Q: The target is a Myb-like domain-containing protein from Brassicaceae.

Target sequence: EDADEDEHTVSDRRARRKWSPTEDIFLISAWLNTSKDPVVVNEQKDIAFWKRFTVYVSSSPKLAGLQKREPSNCKQRWGKINEGVCKFVGCYEAVTKQKSSGQSENDVLKMVHEMFFNDNKVKFTLEHAWLELRHDQK

Starting minibinder: SPEDEEYRKLTEEQLKTAKKAAKNVKNEKEVDKIVDKAKAAVQKSDLSLAKQFAIANRVGIYVDSKLKQ

This is the structural model for those sequences.
């Protein structure tokens, strides 16, 4: 009945809609290209960033799939990505400290996924995001 | 890299243009017009969409700062 309740429910459904790897990669890339700029870090409030992000996306033909995302959905998705990837990186670091000679990257990743599941009780599903964030550091 | 050099140069160009346009900015609609002009300019470039957004975002920060003065 209340608009606030409807808005909250709609926001939860939008947050639950599956984000494609393409949507995630653009979100991550936009954040990385702006977060390295001291002017952005020091002068742009968090809410202004997500509002400008969604406005920019709404007029970009190549990003049509993202046009239906609200600023709050994007902020929530970034938070989920950042949290999940940070946890996964922690697992990766723990596994590689125990890495013996001859283990393949696939062997390492299997162990990392197992550790992540054991620690968090959910599967890690953001490998594409981890790869994007890892690649940018190089 | 060539893309990074283009990004820096286009950022400088768009900020210079925005500085001139923002001398008498009076309201958010005028801010939006200046940012839209920057968006249109960067969309003609070969830059990635993320870098295009980064330039438009930087212009917005600058012009917003002038509206508050």
């Amino acid at each position: 009945e209340d608009a606030d309740e409807d808005e909250h429910t709609v926001s939860d459904r939008r947050a639950r809609r599956k984000w494609s790897p393409t949507e995630d990669i653009f979100l991550i890339s936009a954040w990385l290209n702006t977060s390295k700029d001291p002017v952005v870090v020091n002068e742009q409030k968090d809410i202004a960033f997500w509002k400008r992000f969604t406005v920019y996306v709404s007029s970009s033909p190549k990003l049509a799939g993202l046009q239906k995302r609200e600023p709050s959905n994007c902020k929530q998705r970034w938070g989920k990505i950042n949290e999940g990837v940070c946890k996964f990186v922690g697992c990766y670091e723990a596994v590689t400290k125990q890495k013996s000679s001859g283990q393949s990257e696939n062997d390492v990743l299997k162990m990392v996924h197992e550790m992540f599941f054991n620690d968090n009780k959910v599967k890690f599903t953001l490998e594409h995001a981890w790869l994007e964030l890892r690649h940018d550091q190089k | 890299s060539p893309e990074d050099e283009e990004y820096r140069k286009l950022t400088e160009e768009q900020l210079k243009t925005a500085k001139k346009a923002a001398k008498n900015v009076k309201n958010e609609k005028e801010v939006d017009k200046i940012v839209d002009k920057a968006k249109a300019a960067v969309q003609k470039s070969d830059l990635s969409l993320a870098k295009q957004f980064a330039i438009a975002n930087r212009v917005g920060i600058y012009v917003d700062s002038k509206l508050k003065q």

A: All structures and binding outcomes here are predictions from modelled interfaces, not measurements.

Q: The first candidate is Q43H/Q52L. Binder Q43 grazes target Y56, S59 and S60, while Q52 hydrogen-bonds to target Y56. Is complex formation favoured or disfavoured?

A: Neither; predicted binding is about the same, so the starting sequence remains the working design. H43 only brushes target K62, and L52 target Y56. The lost hydrogen bond may be dispensable or compensated.

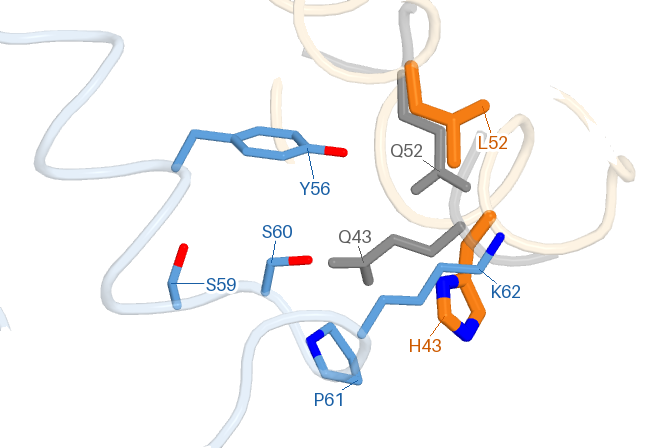
Q43H/Q52L near target Y56 and K62, with old side chains gray, new ones orange and target residues blue. These views use one predicted model apiece and draw its polar contacts as dashes; some don't hold up in repeat predictions, and the text doesn't count them.

Q: Binder A50 rests against target S29. Does A50M make a better binder?

A: No, a poorer one is predicted, with no reliable pose. Methionine may be too bulky this close to the target helix.

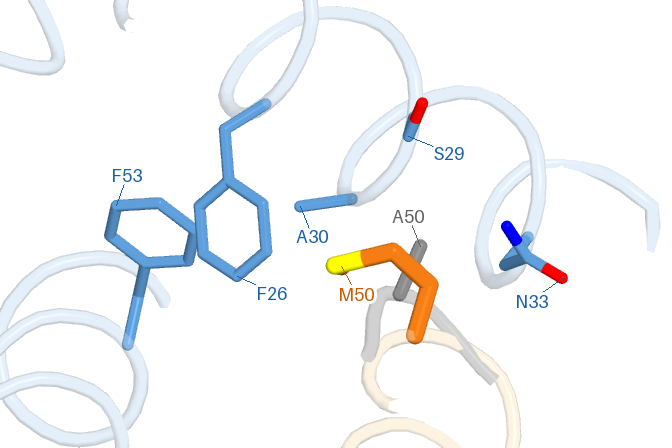
A50M with target S29, A30 and N33.

Q: Binder L49 contacts target F26, K62 and L63, and N57 hydrogen-bonds to target Q44. Is L49M/N57L enhancing, neutral or detrimental?

A: Detrimental to predicted affinity. The binder's placement becomes uncertain, and neither substitution can be singled out.

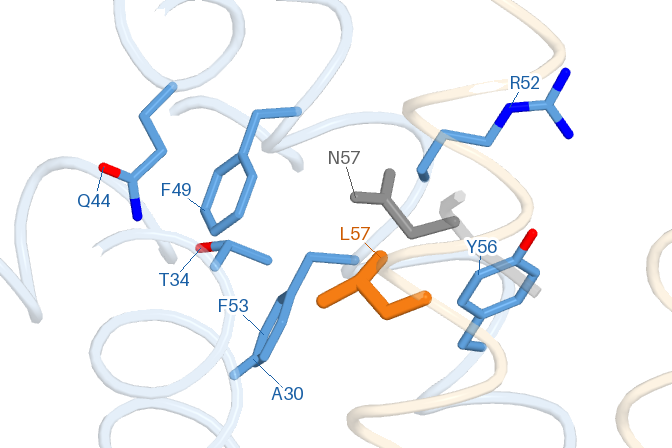
N57L with target Q44, F49 and R52.

Q: How would you classify Y7L/A54L? Binder Y7 skims target N33, and A54 sits against it.

A: Neutral in the model, and not kept. L7 makes no consistent contact, while L54 reaches target T34 and D37, so this spot apparently has room for leucine.

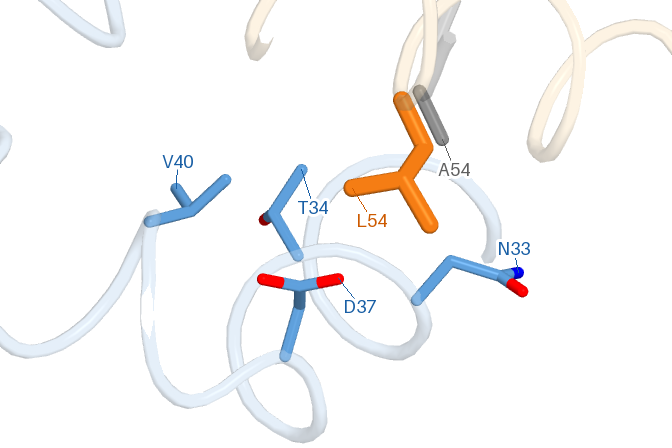
A54L with target N33, T34 and D37.

Q: Binder F53 nestles among target A30, T34, F49, R52, F53 and Y56, and binder L49 lies by target F26. Does L49Q/F53L favour the complex?

A: It is predicted to disfavour it, and no dependable pose emerges. Leucine may underfill the aromatic pocket, or polar glutamine may suit the hydrophobic patch poorly.

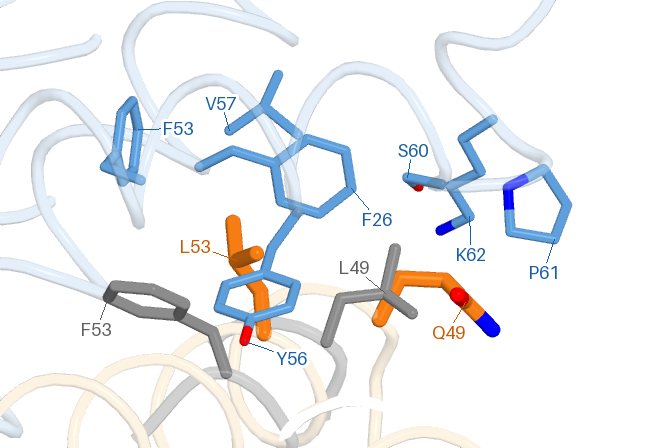
L49Q/F53L with target F26, F53 and Y56.

Q: Binder K39, in helix 2, leans on target Y56 and hydrogen-bonds to target S59. Does K39I bind better?

A: Yes, it is predicted to, and it becomes the working design. I39 keeps the contact with target Y56, which binder Q52 now packs against and A56 leaves. Binder Q43 gains a hydrogen bond to the target S59 backbone. A branched hydrocarbon probably suits the tyrosine ring better than flexible, charged lysine.

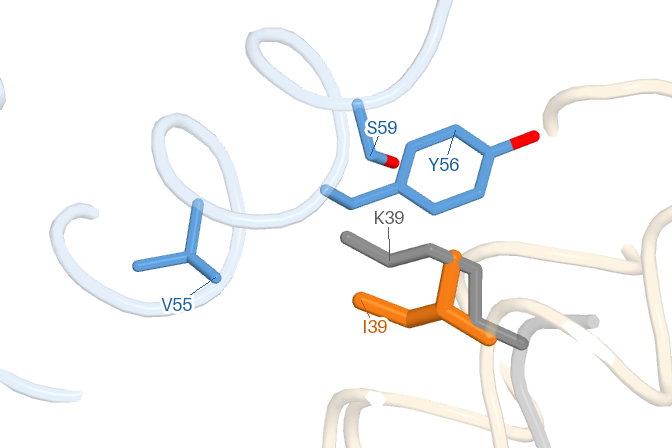
K39I with target V55, Y56 and S59.

Q: Binder L49 now touches target F26 and L63, with a backbone hydrogen bond to target Y56, and binder F53 fills the aromatic pocket. What is the effect of L49Y/F53P?

A: Strongly detrimental to computed affinity, with no trustworthy pose. Proline removes the ring and could distort helix 3, though tyrosine may contribute too.

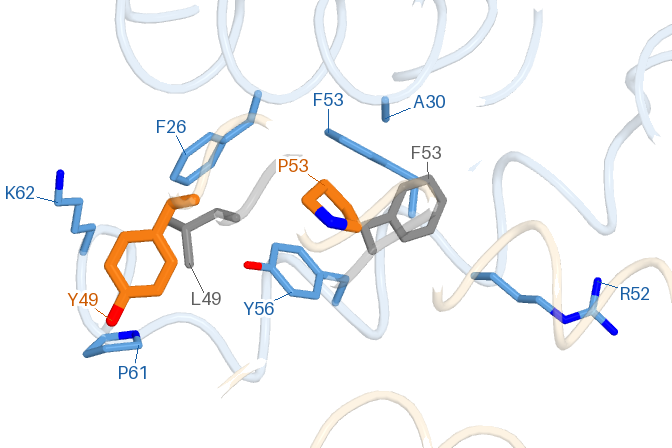
L49Y/F53P with target F26, F53 and Y56.

Q: Binder I39 lies against target Y56. Is I39V affinity-enhancing, affinity-reducing or neutral?

A: Affinity-reducing, by prediction, and the pose is unresolved. One carbon shorter, valine may not reach the ring as well.

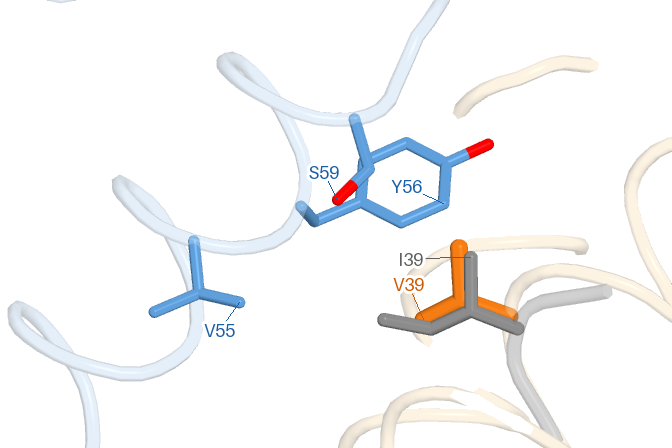
I39V with target V55, Y56 and S59.

Q: Binder F53 occupies the pocket around target F49 and Y56, and A54 meets target N33. Is binding favoured by F53W/A54I?

A: Disfavoured in the model, which cannot place the binder reliably. Tryptophan may overfill the pocket, or β-branched isoleucine may sit poorly in the helix.

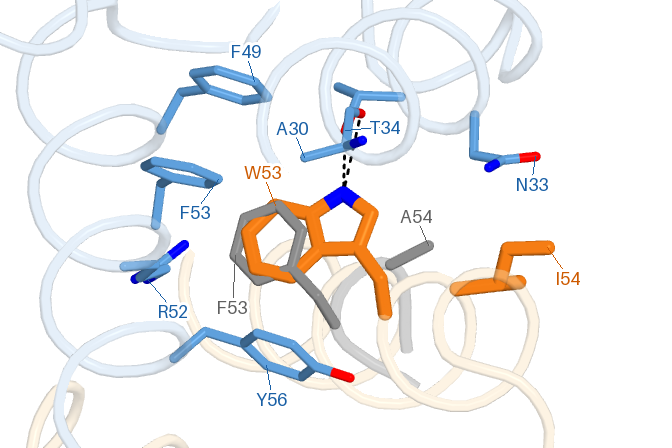
F53W/A54I with target N33, F49 and Y56.

Q: Binder Q52 packs against and hydrogen-bonds to target Y56, which binder F53 also touches. Does Q52F/F53L improve on the working design?

A: No, predicted binding is far poorer, without a credible pose. A ring at 52 seemingly cannot replace the one at 53, although the two effects are not separated.

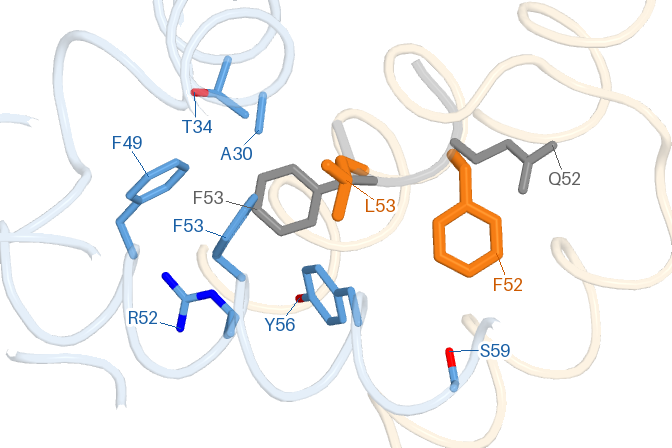
Q52F/F53L with target F49, F53 and Y56.

Q: Binder Q43 hydrogen-bonds to the target S59 backbone, and L49 touches target F26, Y56 and L63. Is Q43N/L49P enhancing, neutral or detrimental?

A: Strongly enhancing for predicted affinity, so both substitutions carry forward. N43 keeps the hydrogen bond and adds target P61. P49 packs against target F26, Y56, K62 and L63, retaining the backbone bond to Y56. Binder D32 forms a salt bridge with target K51, V35 meets target R52, and the D46 backbone bonds to target K62, while binder F53 loses target T34. Proline suits a helix's first turn and may steady the start of helix 3, but the credit belongs to the pair.

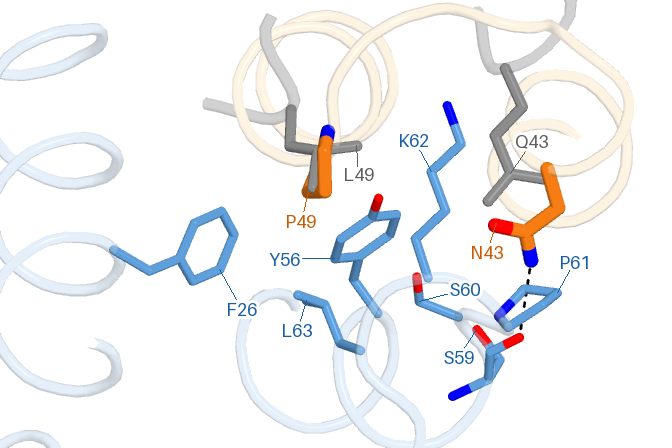
Q43N/L49P with target F26, S59, P61 and L63.

Q: Binder N57 now touches target F49 and hydrogen-bonds to target R52, while I61 contacts target V40 and Q44. How does N57L/I61F classify?

A: Sharply affinity-reducing in the prediction. L57 contacts target T34, F49 and R52 but cannot make the hydrogen bond, and F61 shifts to target A48. Binder D32, V35 and N43 also lose contacts, suggesting that the changes displace helix 2 from the target.

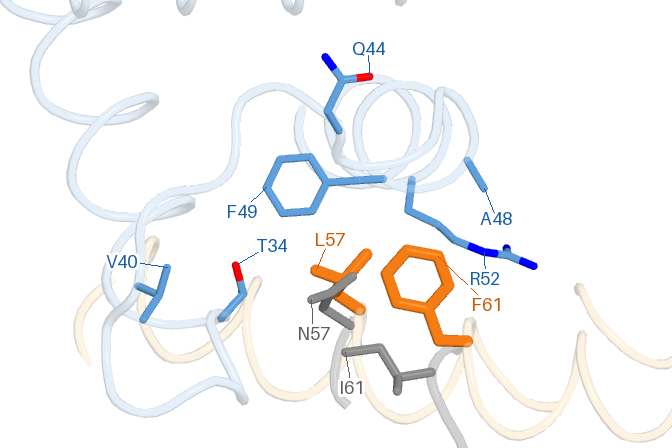
N57L/I61F with target V40, A48, F49 and R52.

Q: Binder I39 now spans target V55 and Y56. Does I39Y favour complex formation?

A: It is predicted to disfavour it greatly. Y39 holds only target Y56. Binder A50 and K51 gain target N33, but V35 loses target R52, and N43 loses target S59 and P61. The large ring probably wedges helix 2 away.

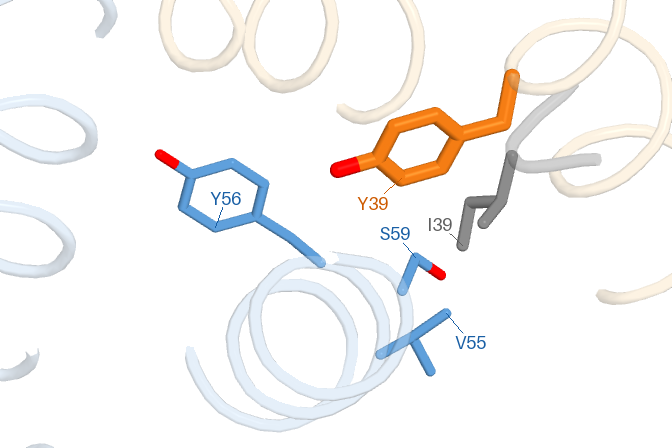
I39Y with target V55, Y56 and S59.

Q: Binder Q52 still hydrogen-bonds to and rests on target Y56. Is Q52R the better binder?

A: No, it is predicted to be much poorer, with no convincing pose. Leucine was tolerated alongside Q43H, so arginine's length, or its charge near target K62, is a likelier cause than a lost hydrogen bond.

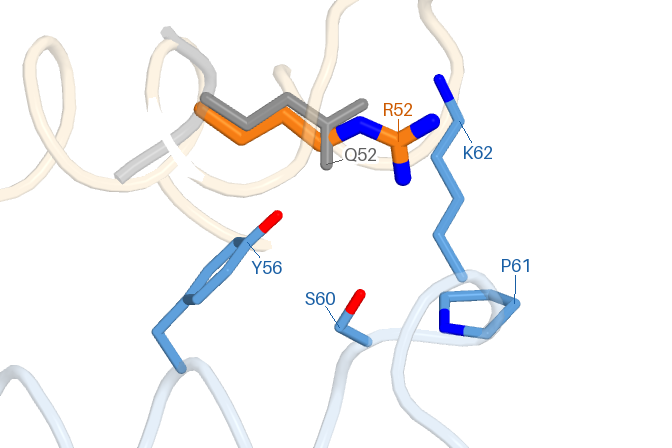
Q52R laid onto the earlier design's pose, with target Y56, P61 and K62.

Q: Binder I61 contacts target V40 and Q44, and D64 forms a salt bridge with target R52. What does I61V/D64L do to affinity?

A: It enhances predicted affinity, giving a new working design. V61 packs against target V40 and E43, while L64 only grazes target A48 and R52. Binder F53 regains target T34, but the salt bridges from D64 and D32 both disappear. Smaller valine may let helix 3 settle better, though the contacts do not clearly explain the gain.

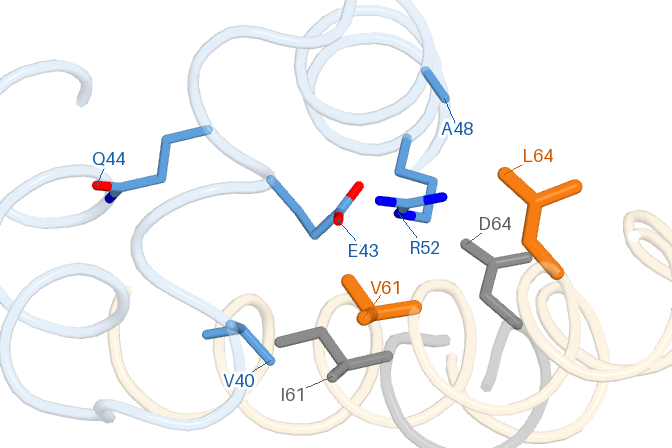
I61V/D64L with target V40, E43, A48 and R52.

Q: Binder R58 lies along target D37, V39 and V40, forming a salt bridge with D37, and K68 brushes target D46. How would you classify R58N/K68E?

A: Affinity-reducing, as modelled. N58 makes just a hydrogen bond to target D37, E68 has no stable contact, and binder V61 loses target V40 and E43. Removing positive charges beside two aspartates probably hurts, as may losing arginine's reach.

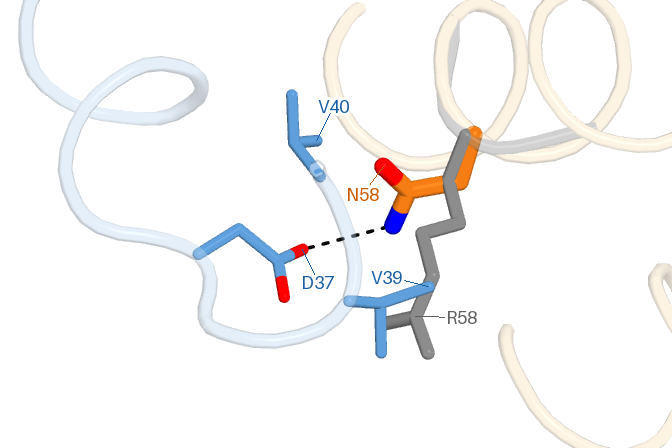
R58N with target D37, V39 and V40.

Q: Binder L47, in a loop, hydrogen-bonds through its backbone to target K62, and A54 skims target N33 and T34. Is the complex favoured by L47Y/A54S?

A: It is heavily disfavoured in the prediction. Y47 keeps the backbone bond and S54 grazes target N33, but binder P49 loses its hydrogen bond to target Y56, and binder F53 and N57 lose target T34. Helix 3 may have shifted, though the cause is unclear.

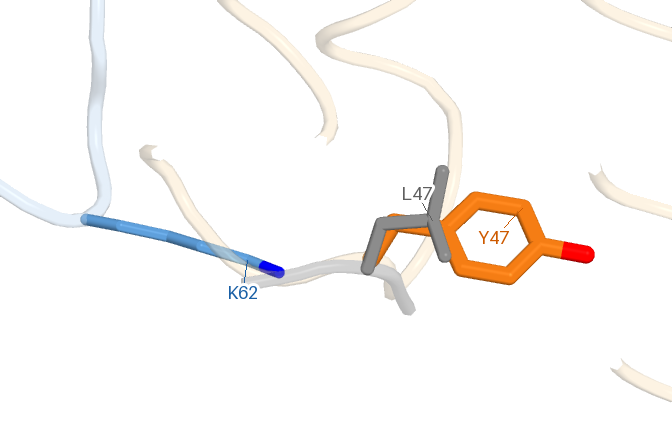
L47Y with target K62.

Q: Which design is best overall?

A: The one carrying K39I/Q43N/L49P/I61V/D64L, predicted to bind far better than the start, with a confidently modelled interface.

Final sequence: SPEDEEYRKLTEEQLKTAKKAAKNVKNEKEVDKIVDKAIAAVNKSDLSPAKQFAIANRVGVYVLSKLKQ

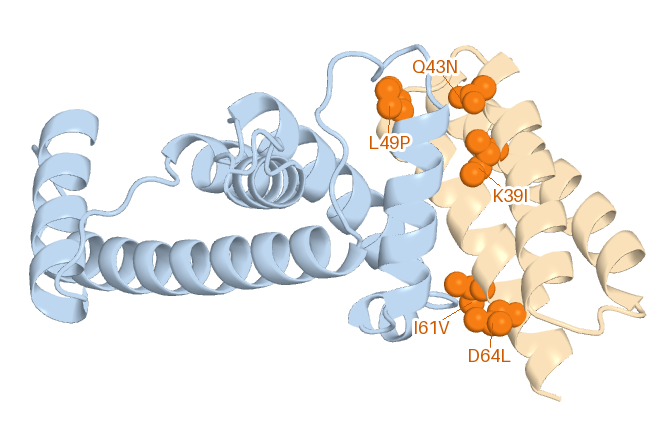
The final complex, with the target pale blue, the binder pale orange and side chains that differ from the start as orange spheres.

Q: What does this target want from a binder?

A: The predictions favour close-fitting hydrophobic side chains around target Y56. Binder F53 fills the aromatic pocket, and every candidate replacing it fares worse, though each carries a second substitution. Position 39 prefers isoleucine to lysine, valine or tyrosine. P49 against target F26 and L63 is favoured together with N43, which bonds to the target S59 backbone.

Around this core, the models favour keeping binder Q52 by target Y56, N57 hydrogen-bonded to target R52, and R58 paired with target D37. Compact V61 against target V40 does well alongside L64. They argue against methionine at 50, arginine at 52, and probably a large ring at 61.